The surface this binder covers is made of a loop rich in glycine with an exposed tryptophan, the strands beside it and a short helical stretch, with several arginines among them. It belongs to the Hypervirulence associated protein TUDOR domain-containing protein from Polyporales, and the sequence may be just one domain of that protein.

Target sequence: MTDKLEEGQDVSWRWGGGNPSGKVAEIVEEGKAEVTSNKGNTVSRNAREGDPAVKISRDGNDVVKLAHELNEVKDA

The binder is a nanobody of 121 residues, numbered sequentially along the chain rather than by an antibody scheme.

Starting design: QVQLQESGGGLVQAGGSLRLSCAASGRTDSITEMGWFRQAPGTEREFVAAIDVGFGETYYADSVKGRFTISIDKAKNTVYLQMNSLKPEDTAVYYCAAVTEDSPNGRYDYWGQGTQVTVSS

Modelled complex:
Amino acid sequence: MTDKLEEGQDVSWRWGGGNPSGKVAEIVEEGKAEVTSNKGNTVSRNAREGDPAVKISRDGNDVVKLAHELNEVKDA
Amino acid sequence: QVQLQESGGGLVQAGGSLRLSCAASGRTDSITEMGWFRQAPGTEREFVAAIDVGFGETYYADSVKGRFTISIDKAKNTVYLQMNSLKPEDTAVYYCAAVTEDSPNGRYDYWGQGTQVTVSS
């Protein structure tokens, strides 16, 4: 499954009642992935075996998700 | 595991206000998102509001924007839904829900029992 995730890939995830999307900026296979919000807060996720922590860039705040939380967005 | 308990529902006149509470217990440190849903008889359950535990960002259904406010008291592990300017169409059973780091596909997989809100004209 991790061989399907690449930097620059478009992904989506569920948030509230929507499915925002963004581009994979970094795949952290061991240890912690951390992002900082526009308000200066930090959020992190710890990678797990077979479930990397993924930093995602988008307009607005960057996000960090575990790979199992992400969906592939095809060329649409 | 996570347990959720709603409270604060009741009968209110149109134009009135109610505040719902949802107390979380159990493995509350694993919670990443909390939200409110509602279901009126004969309809599908619909999303109302969510709050991200990390950055505290909020998300509202269009039908409640400007009238409802979701907030969290991290010290009490409790999320609130302040409902103002209530309308008869807000009548429903309101459910609290949670997402954890282990939730499959990042979906809401923990739910409370629901609390009835009835708005009379």

Every structure and every effect on binding described here is computed, not measured. The starting design is the current lead at the outset, and each candidate is built on the current lead and compared with it.

What does V99L do in the binder's CDR3?

Result: Predicted binding is greatly reduced. Val99 only grazes the target's Arg14, and with leucine the model cannot place the nanobody reliably. So light a contact explains little; the longer side chain may disturb the base of the loop.

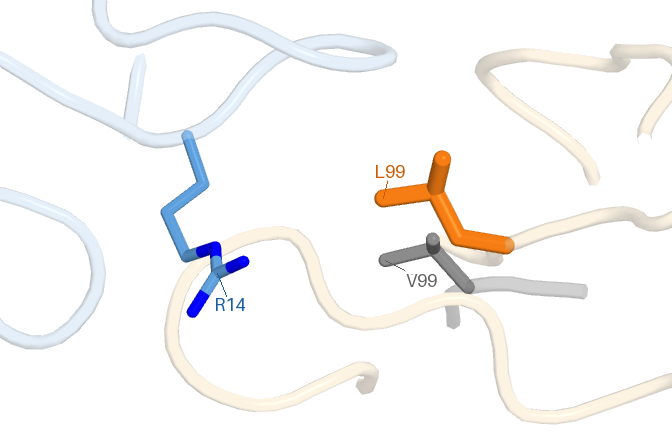
V99L beside the target's Arg14, with the old side chain gray, the new one orange and target residues blue, as in all close-ups. In every panel, a dashed line is a polar contact in that particular model; the discussion ignores those that don't recur across predictions.

How does A50L/Y108F fare, with one mutation in CDR2 and one in CDR3?

Result: The modelled interaction gets much weaker. Binder Ala50 sits at the edge of the target's Trp15 and Gly16, while Tyr108 rests against Arg14. The candidate has no dependable pose. Leucine might crowd the tryptophan loop, but this pair alone cannot separate the two mutations.

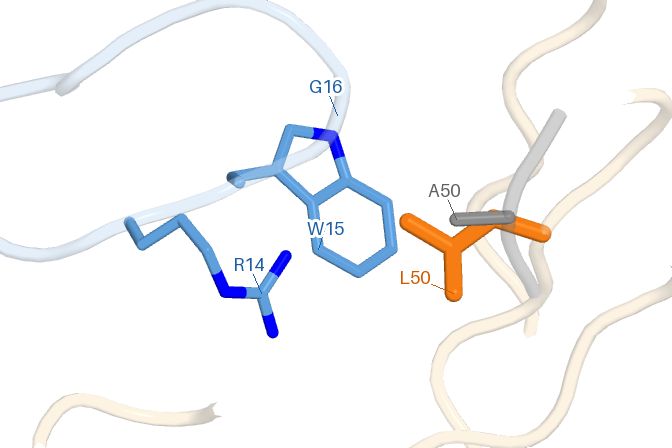
A50L near the target's Arg14, Trp15 and Gly16.

What happens with V99T/T100A, at neighboring CDR3 positions?

Result: The pair is computed to be highly unfavorable. Binder Val99 and Thr100 merely brush the target's Arg14 and Glu69, respectively, yet the predicted complex becomes uncertain. Their importance may lie in shaping CDR3.

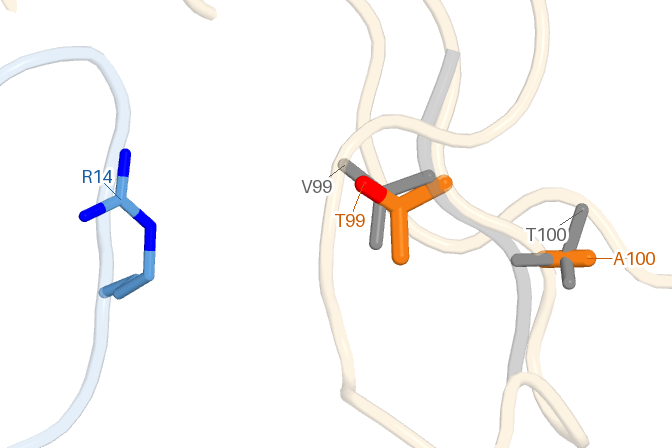
V99T/T100A with the target's Arg14.

What comes of combining CDR1 and CDR3 mutations in E33F/V99A?

Result: Predicted binding drops sharply, and no trustworthy pose remains. Binder Glu33 forms a salt bridge with the target's Arg14, lies against Trp15 and hydrogen-bonds to the backbone of Gly16. Phenylalanine can make neither polar interaction, a plausible cost, although V99A may also contribute.

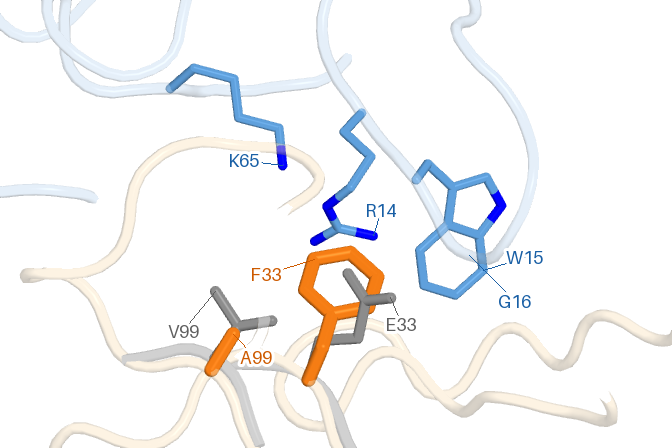
E33F/V99A laid onto the earlier design's pose, with the target's Arg14, Trp15, Gly16 and Lys65.

What does Y108F do by itself?

Result: Predicted binding is essentially unchanged, and the current lead stays. Phenylalanine rests on the target's Arg14 as tyrosine does, so the hydroxyl appears dispensable. This points to A50L as the likely problem in A50L/Y108F.

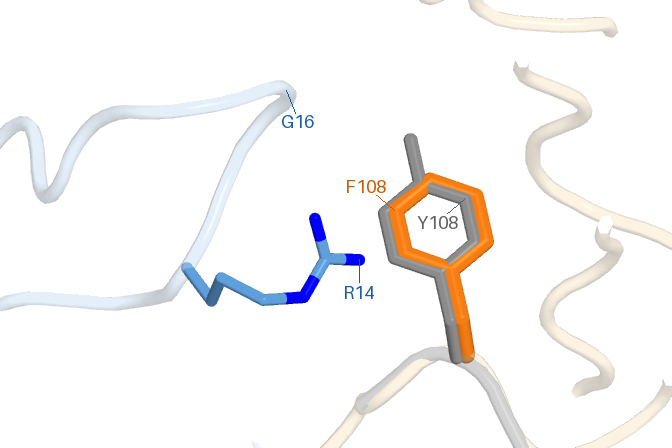
Y108F beside the target's Arg14 and Gly16.

How does the CDR2 pair I51V/D52I compare?

Result: The modelled interaction gets weaker. Binder Asp52 lies against the target's Trp15, which Ile51 hardly reaches. A hydrophobic residue might seem a natural partner for tryptophan, but this candidate cannot be placed with confidence, and either mutation could be responsible.

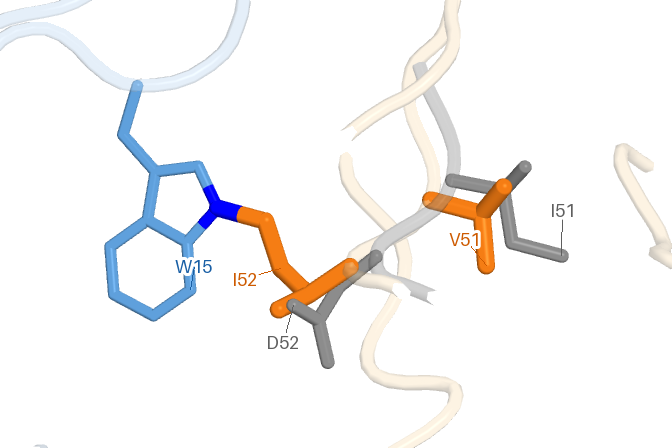
I51V/D52I next to the target's Trp15.

What is the effect of T32R/V99L, in CDR1 and CDR3?

Result: This combination is computed to be strongly unfavorable, with no reliable pose. Binder Thr32 is just within reach of the target's Arg45, so arginine here could bring like charges together. However, V99L causes a large loss alone, which leaves the effect of T32R unknown.

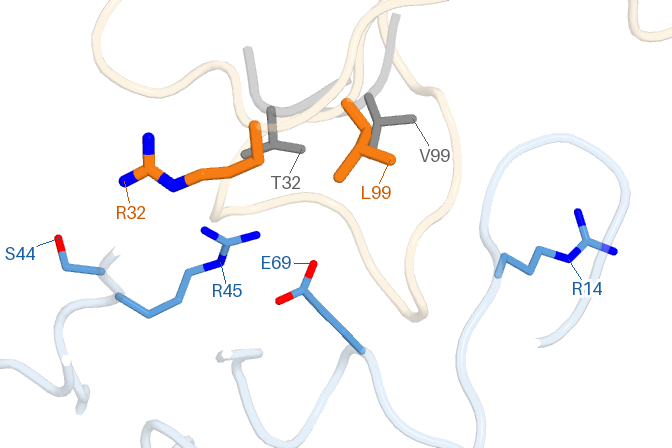
T32R/V99L with the target's Arg14, Ser44, Arg45 and Glu69.

What does Y59F do in CDR2?

Result: The modelled interaction stays about the same, so the mutation is not kept. Both rings lie along the target's Trp15, Gly16, Gly17 and Gly18, suggesting that the tyrosine hydroxyl adds little.

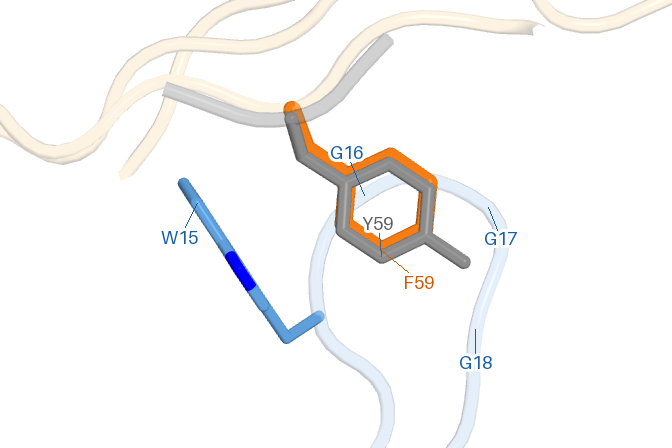
Y59F along the target's Trp15 and Gly16 to Gly18.

And Y59Q, at the same position?

Result: Predicted binding is improved, and this candidate becomes the current lead. Binder Gln59 still lies against the target's Trp15 and Gly16, and it adds hydrogen bonds to the backbone of Trp15 and Gly17. Glycines leave a loop's backbone accessible, which probably lets an amide gain more here than either aromatic ring.

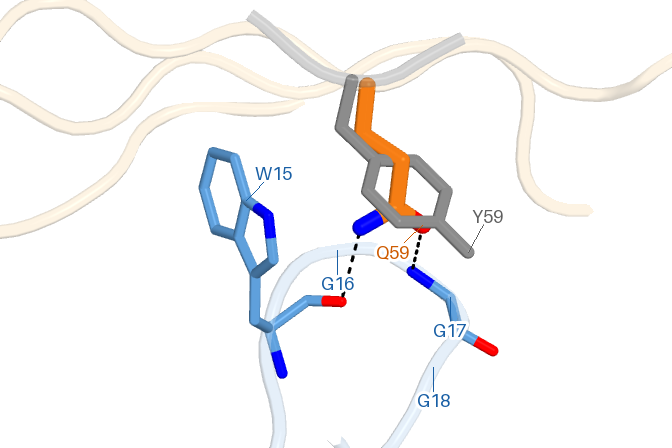
Y59Q with the target's Trp15 and Gly16 to Gly18.

How does Q59Y/N105A fare, with mutations in CDR2 and CDR3?

Result: The modelled interaction gets weaker. Restoring binder Tyr59 trades the backbone hydrogen bonds for the earlier ring packing, which probably accounts for the loss. In CDR3, Ala105 skims the target's His68 and Glu69 as Asn105 does, but no longer reaches Met1; its own effect is unclear. Gln59 stays.

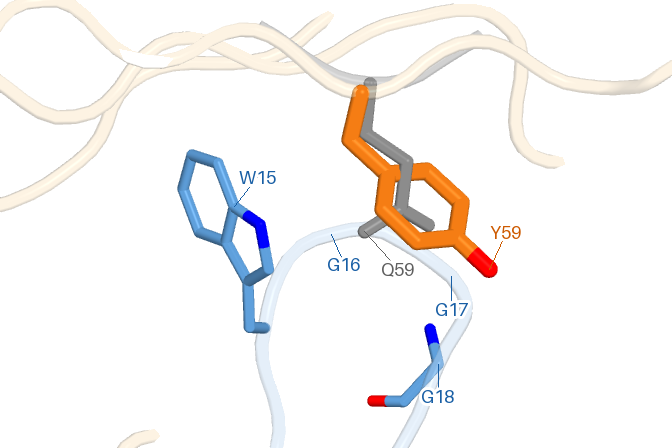
Q59Y against the target's Trp15 and Gly16 to Gly18.

What happens with E101S in CDR3?

Result: Predicted binding is reduced. In the current lead, binder Glu101 forms a salt bridge with the target's Arg45, having paired with Arg48 in the starting design. Serine keeps the backbone hydrogen bond to His68 and makes a hydrogen bond to Arg48, but a neutral hydroxyl seems a poor substitute for a negative charge between two arginines.

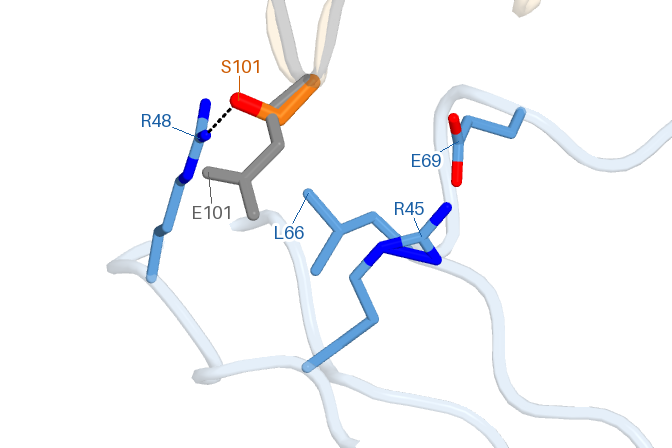
E101S among the target's Arg45, Arg48, Leu66 and Glu69.

What does N105P do further along CDR3?

Result: Proline is computed to be very unfavorable, leaving the pose uncertain. Binder Asn105 has only faint contacts with the target's Met1, His68 and Glu69. Its neighbors Ser103 and Gly106 bind the target through their backbones, so proline's rigidity may distort that stretch.

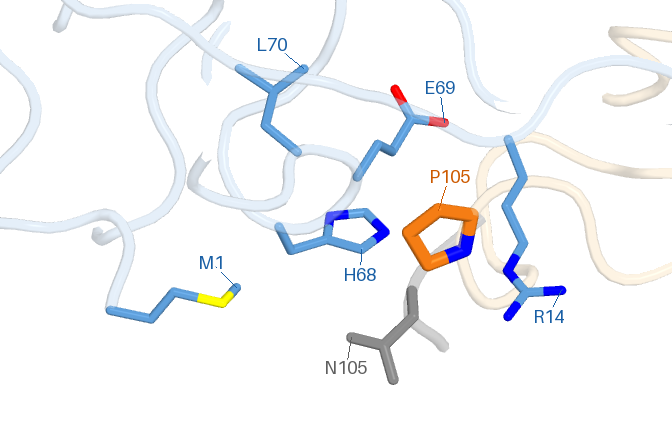
N105P near the target's Met1, Arg14, His68, Glu69 and Leu70.

How does G56L/Y108F compare, pairing CDR2 with CDR3?

Result: The modelled interaction gets stronger, and both mutations enter the current lead. Binder position 56 has no consistent target contact before or after, and Phe108 keeps the contact with Arg14.

The differences lie elsewhere. Binder Thr32 and Glu101 now pack against the target's Arg45, and the Phe55 backbone hydrogen-bonds to Asn41. Meanwhile Phe55 leaves Thr42, and the salt bridges from Glu57 to Arg58 and from Glu101 to Arg45 disappear. Since Y108F is neutral on the starting design, Leu56 may be reshaping CDR2, but it is not tested alone and the mixed contact changes offer no clear explanation.

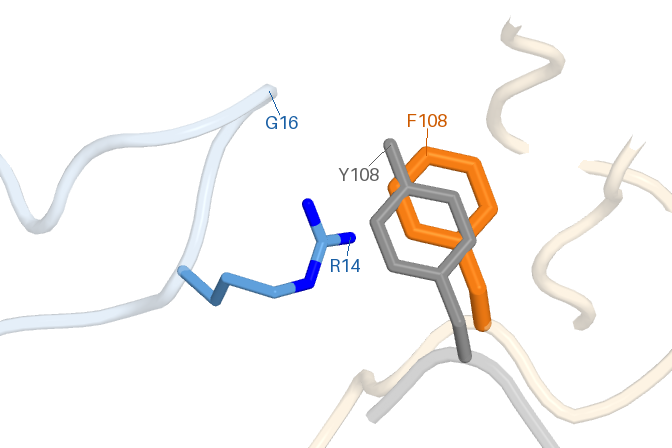
Y108F with the target's Arg14 and Gly16.

What comes of F55L/R107E, also in CDR2 and CDR3?

Result: Predicted binding is improved, making this the current lead. Binder Phe55 spreads across the target's Val35, Ser37, Asn41, Val43 and Val63. The smaller leucine touches Val43 and Asn61 and loses the backbone bond to Asn41, while binder Glu57 regains its salt bridge with Arg58.

Binder position 107 only brushes the target's Arg14 either way, but reversing its charge could replace repulsion with attraction. The credit cannot be divided between the mutations.

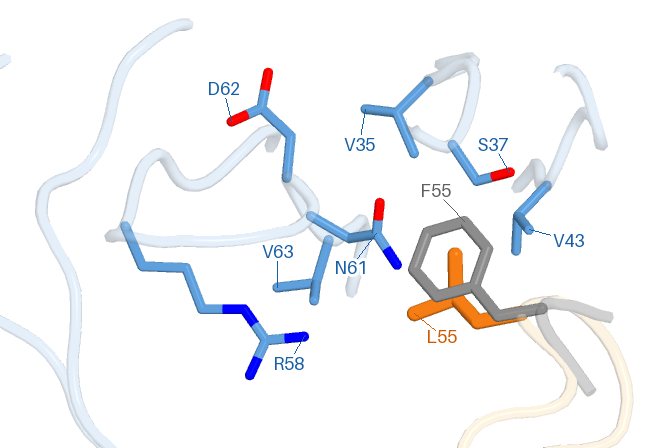
F55L with the target's Val35, Ser37, Val43, Arg58, Asn61, Asp62 and Val63.

What is the effect of I51L/G106T in the same two loops?

Result: The modelled interaction gets far weaker. Binder Leu51 grazes the target's Trp15 just as isoleucine does, and Thr106 keeps the backbone hydrogen bond to Arg14 while adding contact with Glu69. These contacts do not explain the loss. Threonine may strain a turn suited to glycine, or leucine may alter the nanobody's internal packing.

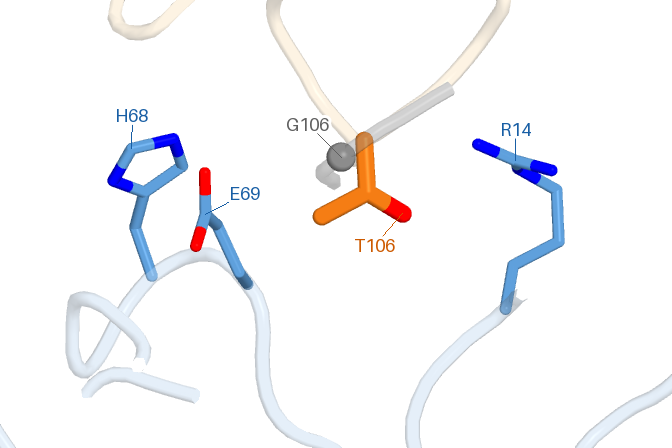
G106T near the target's Arg14, His68 and Glu69.

What happens with G54I/L56S at the tip of CDR2?

Result: Predicted binding is reduced. In the current lead, binder Gly54 lightly touches the target's Asn41 and Val43, and Leu56 skims Asn41; neither replacement holds a steady contact. Binder Thr32 also loses Arg45, Leu55 loses Asn61, and Glu57 loses its salt bridge with Arg58, suggesting that the loops shift.

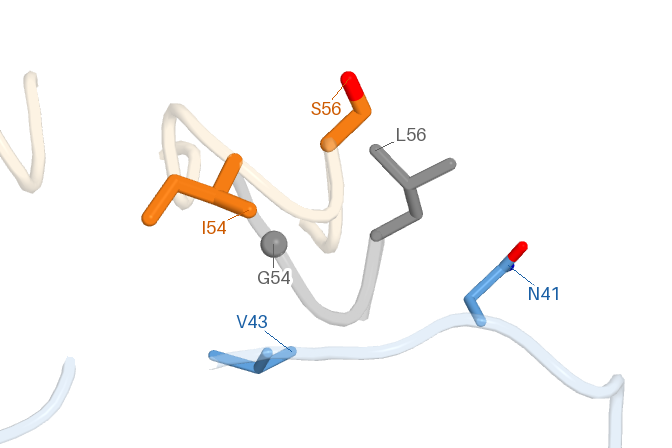
G54I/L56S beside the target's Asn41 and Val43.

How does D52Y/D102E fare, in CDR2 and CDR3?

Result: The pair is computed to be highly unfavorable. Binder Tyr52 keeps the target's Trp15, reaches Val63 and hydrogen-bonds to the backbone of Val64, while Glu102 preserves the salt bridge with Arg48. But binder Leu55 and Glu57 both lose hold of Asn61. The bulky ring may displace CDR2, though an effect of D102E cannot be excluded.

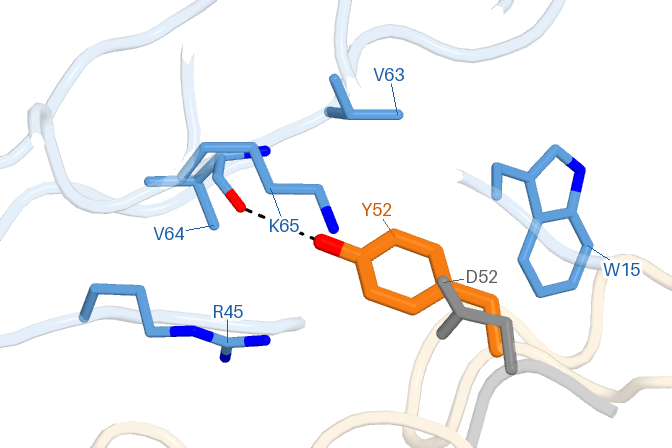
D52Y among the target's Trp15, Arg45, Val63, Val64 and Lys65.

What does T32S/G54D do in CDR1 and CDR2?

Result: Predicted binding falls steeply. Without threonine's methyl group, binder Ser32 scarcely reaches the target's Arg45. Asp54 brings a charge against the hydrophobic Val43, and Leu55 loses Asn61. Weaker packing, a poorly placed charge or the loss of glycine's flexibility could each contribute.

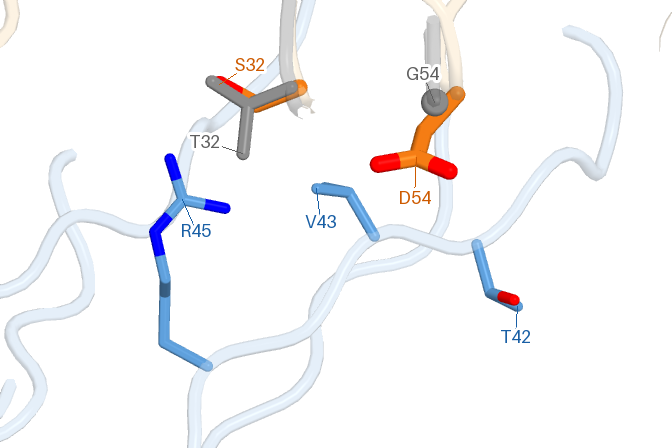
T32S/G54D with the target's Thr42, Val43 and Arg45.

The best design overall is the F55L/R107E candidate, which carries F55L/G56L/Y59Q/R107E/Y108F relative to the start. Its predicted binding is greatly improved over the starting design, and its modelled interface is confident.

Final design: QVQLQESGGGLVQAGGSLRLSCAASGRTDSITEMGWFRQAPGTEREFVAAIDVGLLETQYADSVKGRFTISIDKAKNTVYLQMNSLKPEDTAVYYCAAVTEDSPNGEFDYWGQGTQVTVSS

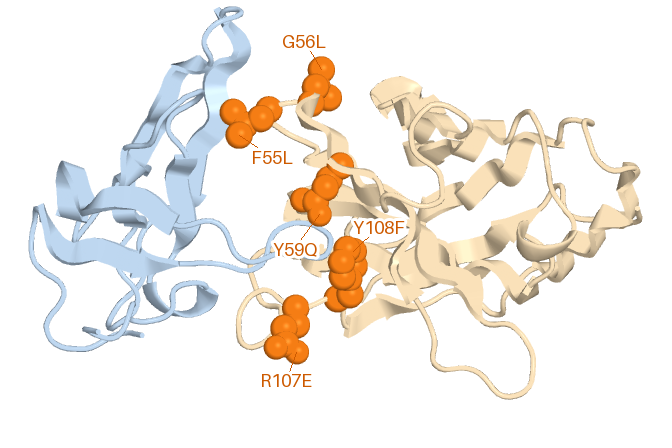
The whole final complex, with the target pale blue, the binder pale orange and side chains that differ from the start as orange spheres.

The predictions favor a binder that combines packing with backbone hydrogen bonds along the target's Trp15 to Gly17. Binder Glu33, Phe47, Ala50, Asp52 and Gln59 cover this loop, and glutamine at 59 does better than either ring tried.

They also favor acidic side chains facing the target's arginines: Glu33 with Arg14, Glu57 with Arg58, and Glu101 and Asp102 with Arg48. Of these, only Glu101 is tested alone. Either tyrosine or phenylalanine at binder position 108 serves against Arg14. Binder Thr32 packs against Arg45, Leu55 against Val43 and Asn61, and the CDR3 backbone bonds to Arg14 and His68. Leu55, Leu56 and Glu107 are supported only as members of pairs.

The clearest changes to avoid in the binder are leucine at 99, proline at 105, serine at 101 and probably leucine at 50. Paired mutations also suggest caution about replacing Thr32, Glu33, Ile51, Asp52, Gly54 or Gly106. Extra contacts do not guarantee a stronger modelled interaction, and residues that hardly meet the target can matter greatly, probably by holding the loops in shape.